The most distinctive feature of this site was an arginine held by both antibody chains at once, an anchor of fixed positive charge beside a greasy helical face. The target was an RNA-binding protein from Candidatus Woesebacteria, and the sequence shown may be one domain of it. The binder was an antibody Fv. Structures and outcomes alike were computed: the rankings came from predicted interfaces, and no binding was measured.

Target: MKKLLEFLVKGILGSDNFKIAEESENGQGHFIISVPKEMVGLIIGKEGKTIKTIRNLLRVKATLEKVGVSVSVQEES

Starting antibody, heavy chain then light chain: VH: EVQLVESGGGLVKPGGSLKLSCAASGFTFSRYPMSWVRQSPEKRLEWVAEVNSNGSYTYYPDTLTGRFTISRDNAKNTLYLEMTSLRSEDTAMYYCASEVYTGEYWGQGTLVTVSA VL: DIVMTQSPSSLAVSVGEKVTMSCRSSQSLYLSSVNLNAVAWFQQKPGQSPKMLIYWASYRSSGVPDRFTGSGSGTDFTLTISSVQAEDLAVYYCKQFVGPDTFGGGTKLEIK

Predicted complex (target, then binder):
């Protein structure tokens, strides 16, 4: 999951200037994408379409494997 | 058990404002995006707003941009919808919803009636 | 926006009968990146909120009886109830999630 997400985000940003943290609680995964403020719009996309596409891809794997997964985006401080 | 409970609906005159609330429990609220969906008296369903998990980004259909504001308070496990410049066509049952785990869960709804 | 069209608008059947209802989209809902169709089906019983039955066109949500089957691809999707039960009285909606979510107009199932 984390490696797939790193691959997707690198492709969208065209750089390695991001961080992905993984949290796990009760067997449910949560990924936090930290990007520079100027790059948040690239991850979100028009009307949230890019972040929705990322969530949908993760949800396919979660649906097939019957596990919980979530993702959020934040500004790098 | 995932539970979503809406409140704040009521009767309001055209041009008025109303703020809806949705209390969430049974899941880690701060990890999931939240949405508002409305159902007209004709039973048609329409997505009206979404907010990401930490509240930093909001999304709206083009037809509703500028009149509705979605927000969340993760410390209180509460989702909000602020509606302004209300019109009769905004009369609907308003549901909050979230994709939690592999499911999509909806609250019971709160009724908003816009009438002179 | 992607227009979702459901048919029929209503139907009435007896318990034990097979029911088929249709959902058609104005654009393909197939996502080649995952080889799945971005369609969900919802059930709304009288006085209740919608509940998800089917996700990704054919995957049943937890607790959904086997009599509910989703099928189809591209622009044409079907929800089938193999042997209708009294508790299946509801309005059924399809939703696409390729772009911003849009819903079909619903199919009302009545039990004779």
């Amino acid at each position: 999951m984390k490696k797939l997400l790193e691959f997707l985000v690198k492709g969208i940003l065209g750089s390695d200037n991001f961080k992905i943290a993984e949290e796990s609680e009760n067997g449910q995964g949560h990924f936090i994408i930290s990007v520079p403020k100027e790059m948040v719009g690239l991850i979100i996309g028009k009307e949230g379409k890019t972040i929705k596409t990322i969530r949908n891809l993760l949800r396919v794997k979660a649906t097939l494997e019957k596990v919980g997964v979530s993702v959020s985006v934040q500004e790098e401080s | 058990e995932v539970q979503l409970v809406e409140s704040g609906g009521g009767l309001v005159k055209p041009g008025g404002s109303l703020k809806l609330s949705c209390a969430a429990s049974g899941f880690t609220f701060s990890r999931y995006p939240m949405s508002w969906v409305r159902q007209s008296p004709e039973k048609r369903l329409e997505w009206v707003a979404e907010v990401n998990s930490n509240g930093s980004y909001t999304y709206y259909p083009d037809t509703l941009t500028g009149r509705f504001t979605i927000s969340r308070d993760n410390a209180k496990n509460t989702l909000y919808l602020e509606m302004t410049s209300l019109r009769s066509e905004d009369t609907a049952m308003y549901y909050c919803a979230s994709e939690v785990y592999t499911g999509e869960y909806w609250g019971q709804g709160t009724l908003v009636t816009v009438s002179a | 926006d992607i227009v979702m069209t459901q048919s029929p608008s209503s139907l009435a059947v007896s318990v034990g009968e097979k029911v088929t209802m249709s959902c058609r989209s104005s654009q393909s809902l197939y996502l080649s990146s995952v080889n799945l169709n971005a369609v969900a089906w919802f059930q709304q019983k009288p006085g209740q909120s919608p509940k998800m039955l089917i996700y990704w066109a054919s995957y049943r949500s937890s607790g959904v009886p086997d009599r509910f089957t989703g099928s189809g691809s591209g622009t044409d999707f079907t929800l089938t109830i193999s042997s209708v039960q009294a508790e299946d009285l509801a309005v059924y909606y399809c939703k696409q999630f390729v772009g911003p979510d849009t819903f079909g107009g619903g199919t009302k199932l009545e039990i004779k």

Residues were numbered sequentially along each chain. The shared arginine was target Arg59, which paired with heavy-chain Glu99 and packed against light-chain Tyr55. Around it, the light chain covered target Asn56, Val60, Thr63 and Leu64, while the heavy chain reached across Arg55 to the strands around His30 and Ser70. Each mutant below was compared with the template, meaning the best design at that point.

## Heavy-chain p.Asn54Trp

Asn54 sat in CDR-H2, where its side chain hydrogen-bonded to the backbone of target Val73. The replacement brought in a large aromatic ring. The mutant was far less likely to bind, by the model, and the template stayed as it was. Trp54 had no reliably placed contact. Probably the bulky ring could not stand in for a small polar side chain at this strand edge.

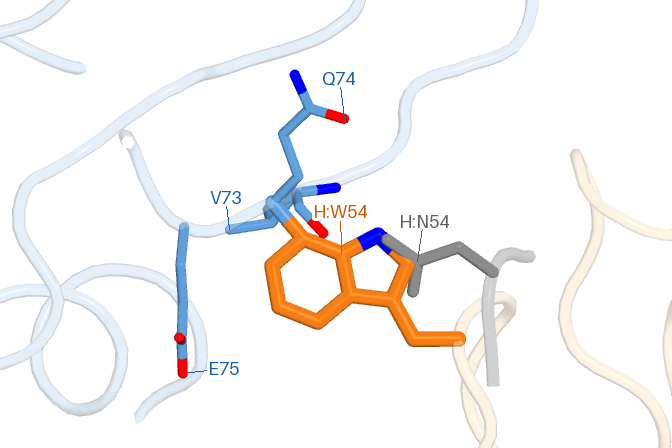
Heavy-chain p.Asn54Trp near target Val73, Gln74 and Glu75, with the old side chain in gray, the new one in orange and the target's residues in blue. These views use one predicted model apiece and draw its polar contacts as dashes; the discussion ignores those that don't recur across predictions.

## Heavy-chain p.Tyr59Arg

Tyr59, also in CDR-H2, packed on target Ile44, Glu47 and Gly48. Arginine swapped the aromatic ring for a long, charged chain. The predicted effect was neutral, so the template was kept. Arg59 of the heavy chain hydrogen-bonded to the backbone of target Glu47 but lay close to Lys52, another positive charge. A new polar contact offset by that repulsion would fit the result.

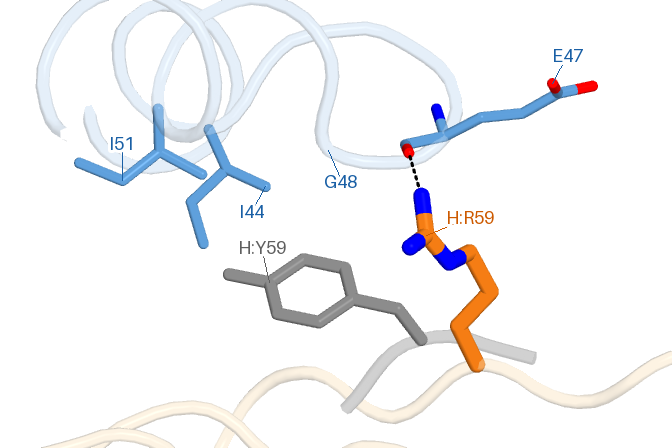
Heavy-chain p.Tyr59Arg with target Ile44, Glu47, Gly48 and Ile51.

## Heavy-chain p.Tyr59Gly / light-chain p.Phe97Asp

This mutant removed the Tyr59 side chain altogether and put an acid at Phe97 in CDR-L3. Phe97 had packed on target Asn56 and bonded to it through its own backbone. The pair carried a large predicted loss and was not adopted. Neither new residue had a dependable contact. Loss of two aromatic side chains probably left the site poorly filled, though the two effects could not be separated.

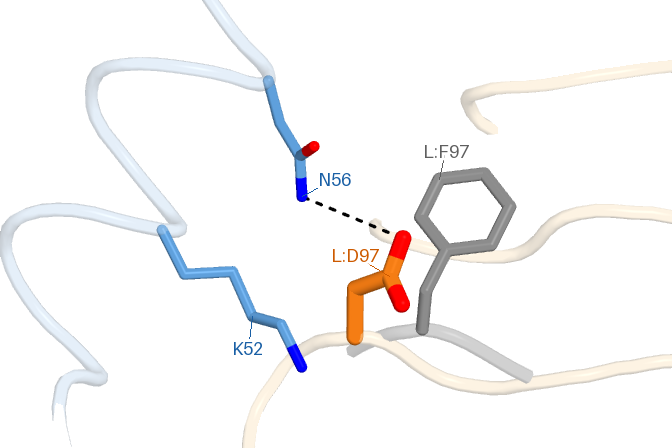
Light-chain p.Phe97Asp with target Lys52 and Asn56.

## Heavy-chain p.Arg31Tyr

Arg31 in CDR-H1 formed salt bridges with target Glu23 and Glu25 and packed on His30. Tyrosine gave up the positive charge. The replacement was expected to help, and it became part of the template. Tyr31 packed on Glu25, Gln28 and His30, and its backbone bonded to Ser70. Heavy-chain Thr28 and Tyr101 also gained hydrogen bonds to Gln28. The aromatic ring's broader packing may have outweighed the lost charge pairs.

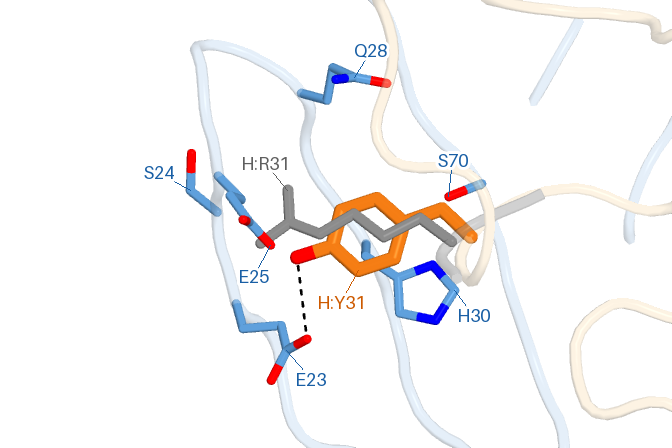
Heavy-chain p.Arg31Tyr with target Glu23, Ser24, Glu25, Gln28, His30 and Ser70.

## Heavy-chain p.Ser53Pro

Ser53 in CDR-H2 only grazed target Val71 and Ser72. Proline replaced its small hydroxyl side chain with a nonpolar ring. By the model, the mutant was more likely to bind, and Pro53 joined Tyr31 in the template. It packed on Ser72, while heavy-chain Thr102 and light-chain Trp56 picked up contacts with Lys66 and Thr63. The larger nonpolar surface was a plausible source of the gain.

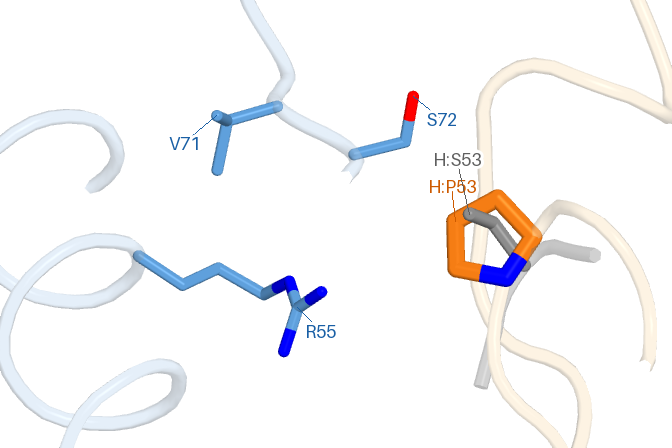
Heavy-chain p.Ser53Pro with target Arg55, Val71 and Ser72.

## Heavy-chain p.Asn54Pro / p.Tyr59Asp

Two CDR-H2 positions changed together. In the template, Asn54 still bonded to the backbone of target Val73, and Tyr59 packed on Glu47 and Gly48. The predicted effect was negative, and both replacements were dropped. Pro54 made only slight contact with Ser72 and Val73, Asp59 made none that lasted, and neighbouring Tyr57 lost its packing on Val40 and Ile44. Proline's side chain cannot hydrogen-bond, and an acid is a poor match for Glu47; either could have contributed.

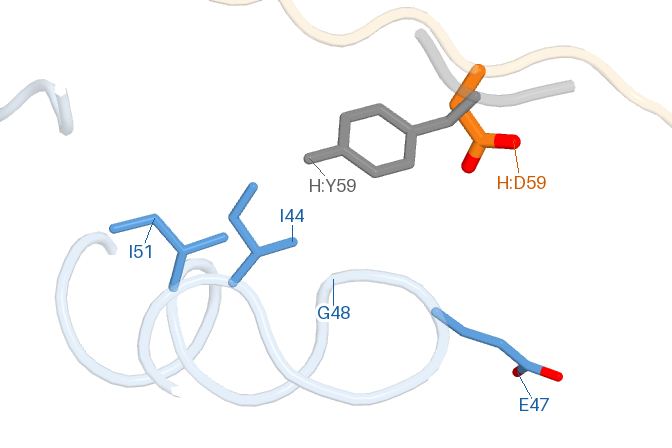
Heavy-chain p.Tyr59Asp with target Ile44, Glu47, Gly48 and Ile51.

## Heavy-chain p.Pro53Ala / light-chain p.Gly99Arg

Pro53 packed on target Ser72, and Gly99 in CDR-L3 bonded through its backbone to Lys52. One replacement trimmed a side chain; the other added a long, positive one. The mutant was expected to hurt binding badly, and the template did not change. Ala53 merely brushed Ser72, and Arg99 packed on Lys49. The backbone bonds from light-chain Phe97 and Gly99 to Lys52 both disappeared. Bringing a positive charge towards lysines was a likely problem, but the pairing left each edit's share unknown.

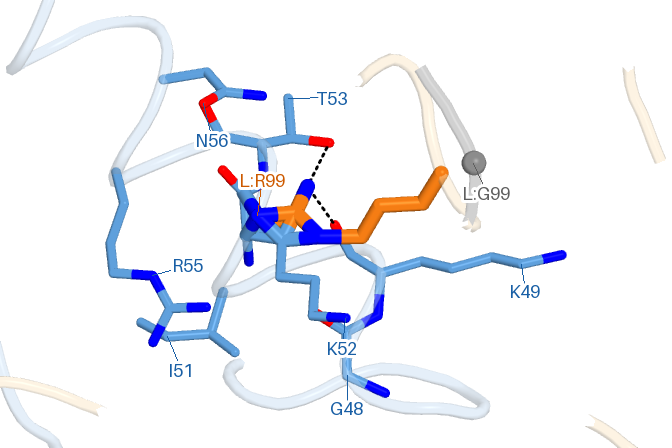
Light-chain p.Gly99Arg with target Gly48, Lys49, Ile51, Lys52, Thr53, Arg55 and Asn56.

## Light-chain p.Pro100Arg

Pro100, at the end of CDR-L3, had little more than a glancing contact with target Lys52. Arginine offered length and charge. No real change was predicted, and proline was retained. Arg100 formed a salt bridge with Glu47, yet this brought no net gain, perhaps because positive Lys52 was also nearby.

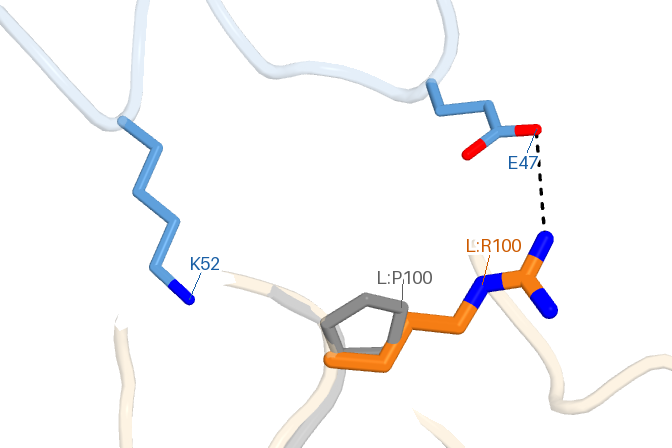
Light-chain p.Pro100Arg with target Glu47 and Lys52.

## Heavy-chain p.Tyr57Met / light-chain p.Phe97Trp

Tyr57 in CDR-H2 packed on target Val40 and Ile44. Phe97 now bonded through its backbone to Lys52. This mutant was less likely to bind, by the model, so neither replacement was carried forward. Met57 scarcely reached Ile44, whereas Trp97 kept the Lys52 bond and added a hydrogen bond to Asn56. The bond from heavy-chain Asn54 to Val73 was lost. Weaker packing by the non-aromatic methionine may explain part of the loss, but the pair hid the separate effects.

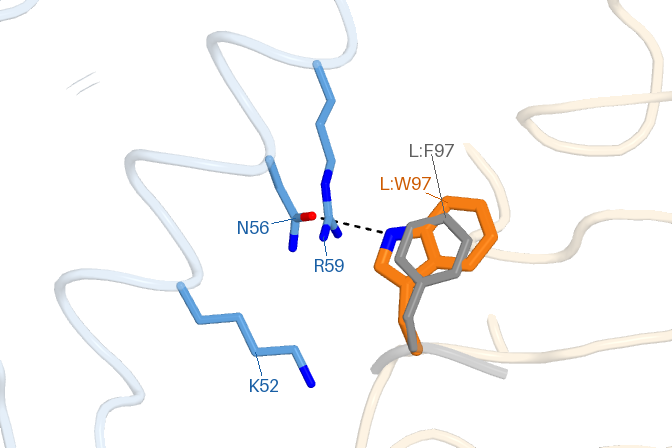
Light-chain p.Phe97Trp with target Lys52, Asn56 and Arg59.

## Heavy-chain p.Tyr31Leu / light-chain p.Val34Thr

Tyr31 by now hydrogen-bonded to target Glu23 as well as packing on Glu25, Gln28 and His30. Val34 in CDR-L1 packed on Leu57 and Val60. The double replacement brought a large predicted loss and was set aside. Leu31 kept its packing on His30 and its backbone bond to Ser70, but not the other contacts. Thr34 still touched both of its old partners. Leucine's lack of a polar group probably mattered, although a cost from the more polar Thr34 could not be excluded.

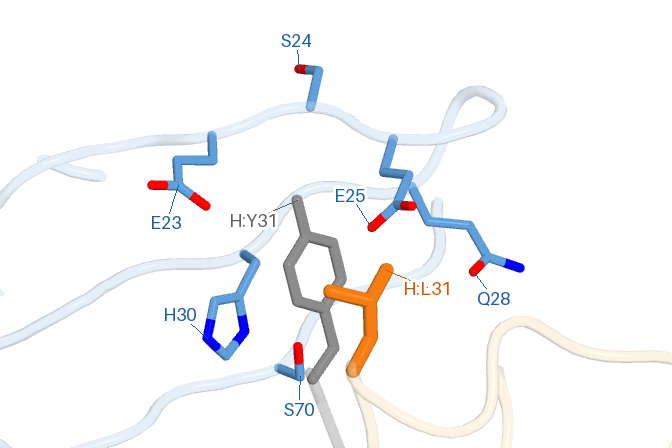
Heavy-chain p.Tyr31Leu with target Glu23, Ser24, Glu25, Gln28, His30 and Ser70.

## Heavy-chain p.Asn52Asp / p.Thr102Ala

Asn52 in CDR-H2 had no steady target contact, while Thr102 in CDR-H3 packed on target Ala62, Thr63 and Lys66. One replacement added negative charge and the other shortened a side chain. Together they were expected to help, and both entered the template. Asp52 lightly touched Ile44 and Arg55, and Ala102 kept only Ala62. A negative charge near Arg55 was a reasonable explanation, but the gain belonged to the pair.

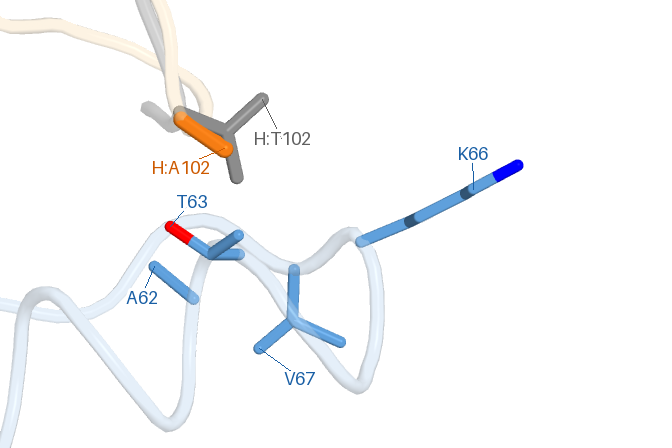
Heavy-chain p.Thr102Ala with target Ala62, Thr63, Lys66 and Val67.

## Light-chain p.Ala38Phe

Ala38 in CDR-L1 made no steady contact with the target. Phenylalanine filled this spot with a large ring. The model predicted a loss, and alanine stayed. Phe38 packed on target Asn56, but light-chain Trp56 gave up its packing there. Heavy-chain Asn54 and Ala102 also lost their contacts with Val73 and Ala62. The added bulk probably competed with a residue already in place.

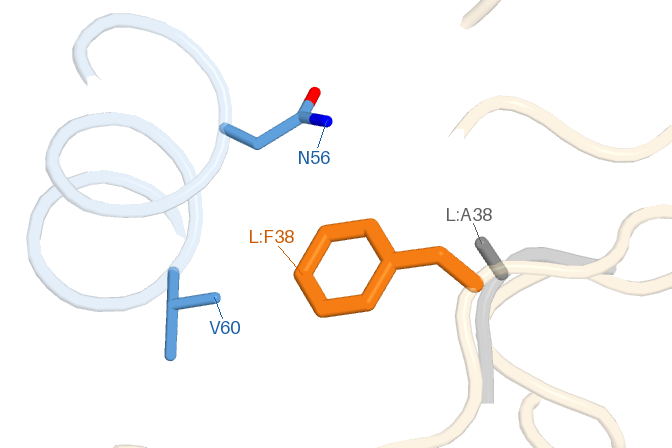
Light-chain p.Ala38Phe with target Asn56 and Val60.

## Light-chain p.Phe97Tyr

Phe97 held target Lys52 through its backbone. Tyrosine kept the ring and added a single hydroxyl. Even so, the predicted loss was large, and phenylalanine remained. Tyr97 packed on Asn56 without the Lys52 bond. Heavy-chain Glu99 no longer packed on Arg59, although heavy-chain Glu50 gained a salt bridge with Arg55. The extra polar group may have disfavoured the original placement.

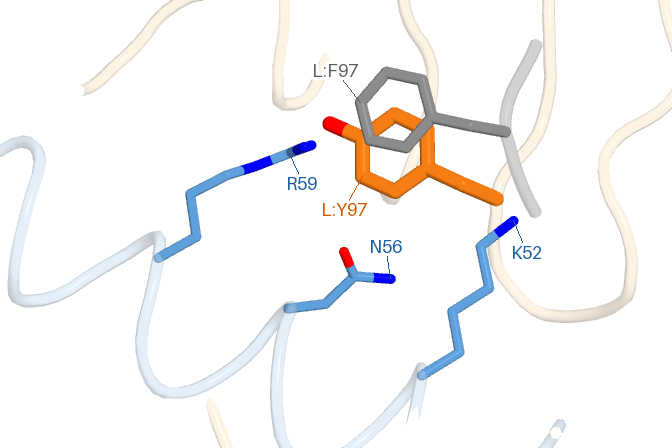
Light-chain p.Phe97Tyr with target Lys52, Asn56 and Arg59.

## Light-chain p.Phe97Tyr / p.Pro100Arg

The same tyrosine was combined with Arg100, in place of a proline that just touched target Lys52. This mutant was also less likely to bind, by the model, and the template held. Tyr97 packed on Arg59, again without the Lys52 bond, while Arg100 paired with Glu47. The loss was smaller than with Tyr97 alone, so that opposite-charge pair may have offset some of the damage.

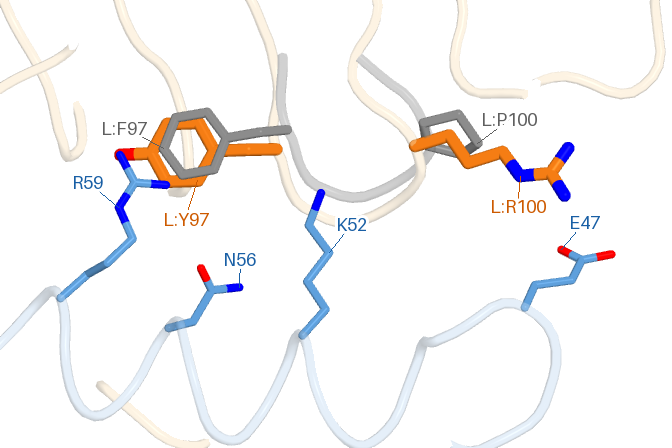
Light-chain p.Phe97Tyr and p.Pro100Arg with target Glu47, Lys52, Asn56 and Arg59.

## Heavy-chain p.Glu104Asp / light-chain p.Phe97Tyr

Glu104 in CDR-H3 had no steady target contact, and Phe97 again supplied its backbone bond to Lys52. The predicted effect was strongly negative, leaving the template unchanged. Asp104 found no lasting partner either. Tyr97 packed on Asn56 and lost Lys52, while light-chain Trp56 and Tyr59 lost packing on Thr63. Tyr97 alone had fared about as badly, so the contacts gave no clear role to Asp104.

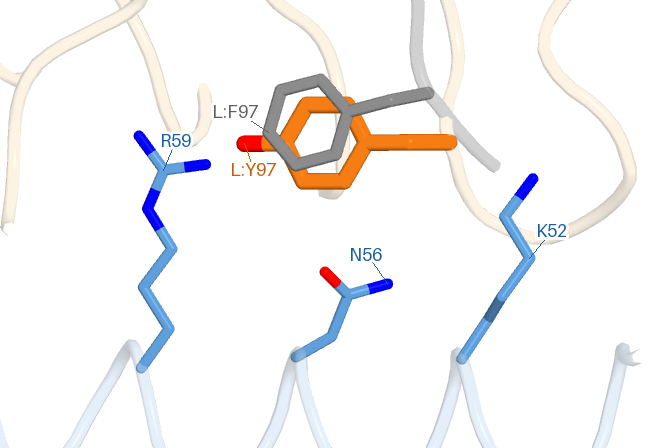
Light-chain p.Phe97Tyr with target Lys52, Asn56 and Arg59.

## Heavy-chain p.Val100Ile / light-chain p.Phe97Tyr

Val100 in CDR-H3 only skimmed target Gln28; Phe97 had the Lys52 bond described above. A large loss was predicted for the pair, and neither replacement was kept. Ile100 made no steady contact, and Tyr97 repeated its move to Asn56. The bond from heavy-chain Asn54 to Val73 also vanished. Tyr97 was the likelier cause, given its result alone, but any effect of Ile100 stayed unresolved.

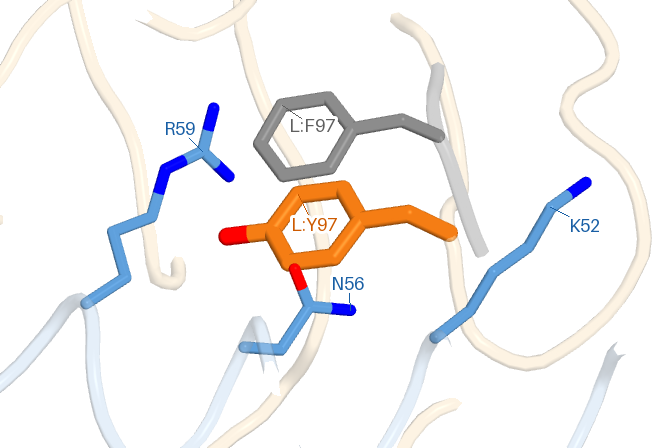
Light-chain p.Phe97Tyr with target Lys52, Asn56 and Arg59.

## Light-chain p.Pro100Tyr

Pro100 was replaced by itself once more, this time with an aromatic residue. Its only target contact was a light one with Lys52. The mutant was predicted to bind about as well as the template, which therefore kept proline. Tyr100 lightly touched Glu47 and Lys52, too little contact to suggest a clear advantage.

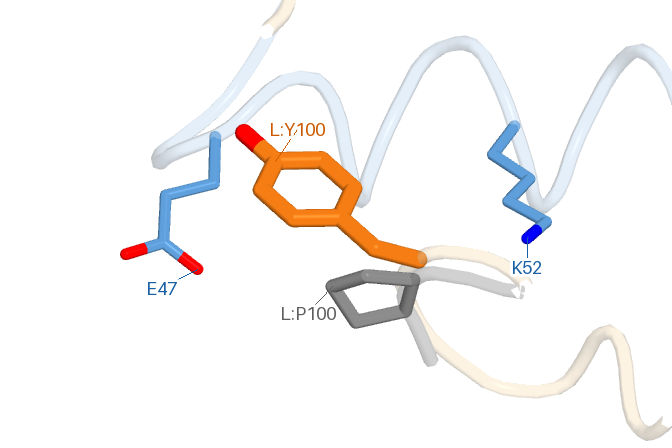
Light-chain p.Pro100Tyr with target Glu47 and Lys52.

## The best design

The best design carried four heavy-chain replacements: p.Arg31Tyr, p.Asn52Asp, p.Ser53Pro and p.Thr102Ala. By the model it was far more likely to bind than the starting antibody, with moderate confidence in its interface.

Final antibody, heavy chain then light chain: VH: EVQLVESGGGLVKPGGSLKLSCAASGFTFSYYPMSWVRQSPEKRLEWVAEVDPNGSYTYYPDTLTGRFTISRDNAKNTLYLEMTSLRSEDTAMYYCASEVYAGEYWGQGTLVTVSA VL: DIVMTQSPSSLAVSVGEKVTMSCRSSQSLYLSSVNLNAVAWFQQKPGQSPKMLIYWASYRSSGVPDRFTGSGSGTDFTLTISSVQAEDLAVYYCKQFVGPDTFGGGTKLEIK

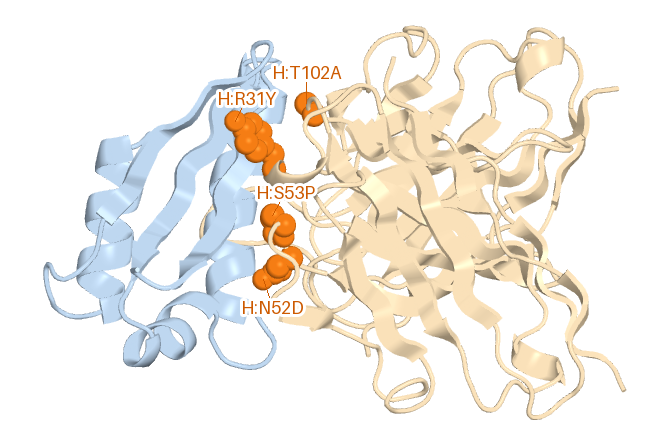
The whole final complex, with the target in pale blue, the binder in pale orange and the side chains that differ from the start as orange spheres.

## What this target wanted from a binder

The predictions favored an aromatic residue with a polar group at heavy-chain 31, facing target Glu25, Gln28 and His30. Tyrosine beat arginine there on its own, while leucine failed only as part of a pair. Next to it, Pro53 was favored over serine against Ser72, and Asn54 suited the backbone of Val73 better than tryptophan did. Heavy-chain Tyr57 and Tyr59 covered the patch from Val40 to Gly48. Arginine was tolerated at 59, but the losses with glycine, aspartate or Met57 all came from paired edits.

On the light chain, Phe97 was the most sensitive position tested. Tyrosine was costly there even alone, and no replacement at 97 improved the prediction. Position 100 was permissive, accepting arginine or tyrosine without benefit. Val34, Leu36, Trp56 and Tyr59 supplied nonpolar and aromatic packing along the helix from Asn56 to Leu64, and heavy-chain Glu99 supplied the negative charge for Arg59.

The predictions advised against extra bulk at light-chain 38 and, less certainly, against positive charge at light-chain 99, near the target's lysines. Asp52 and Ala102 were favored together, so their separate worth remained open. New contacts alone were a poor guide: several mutants gained some and were still predicted to bind less well.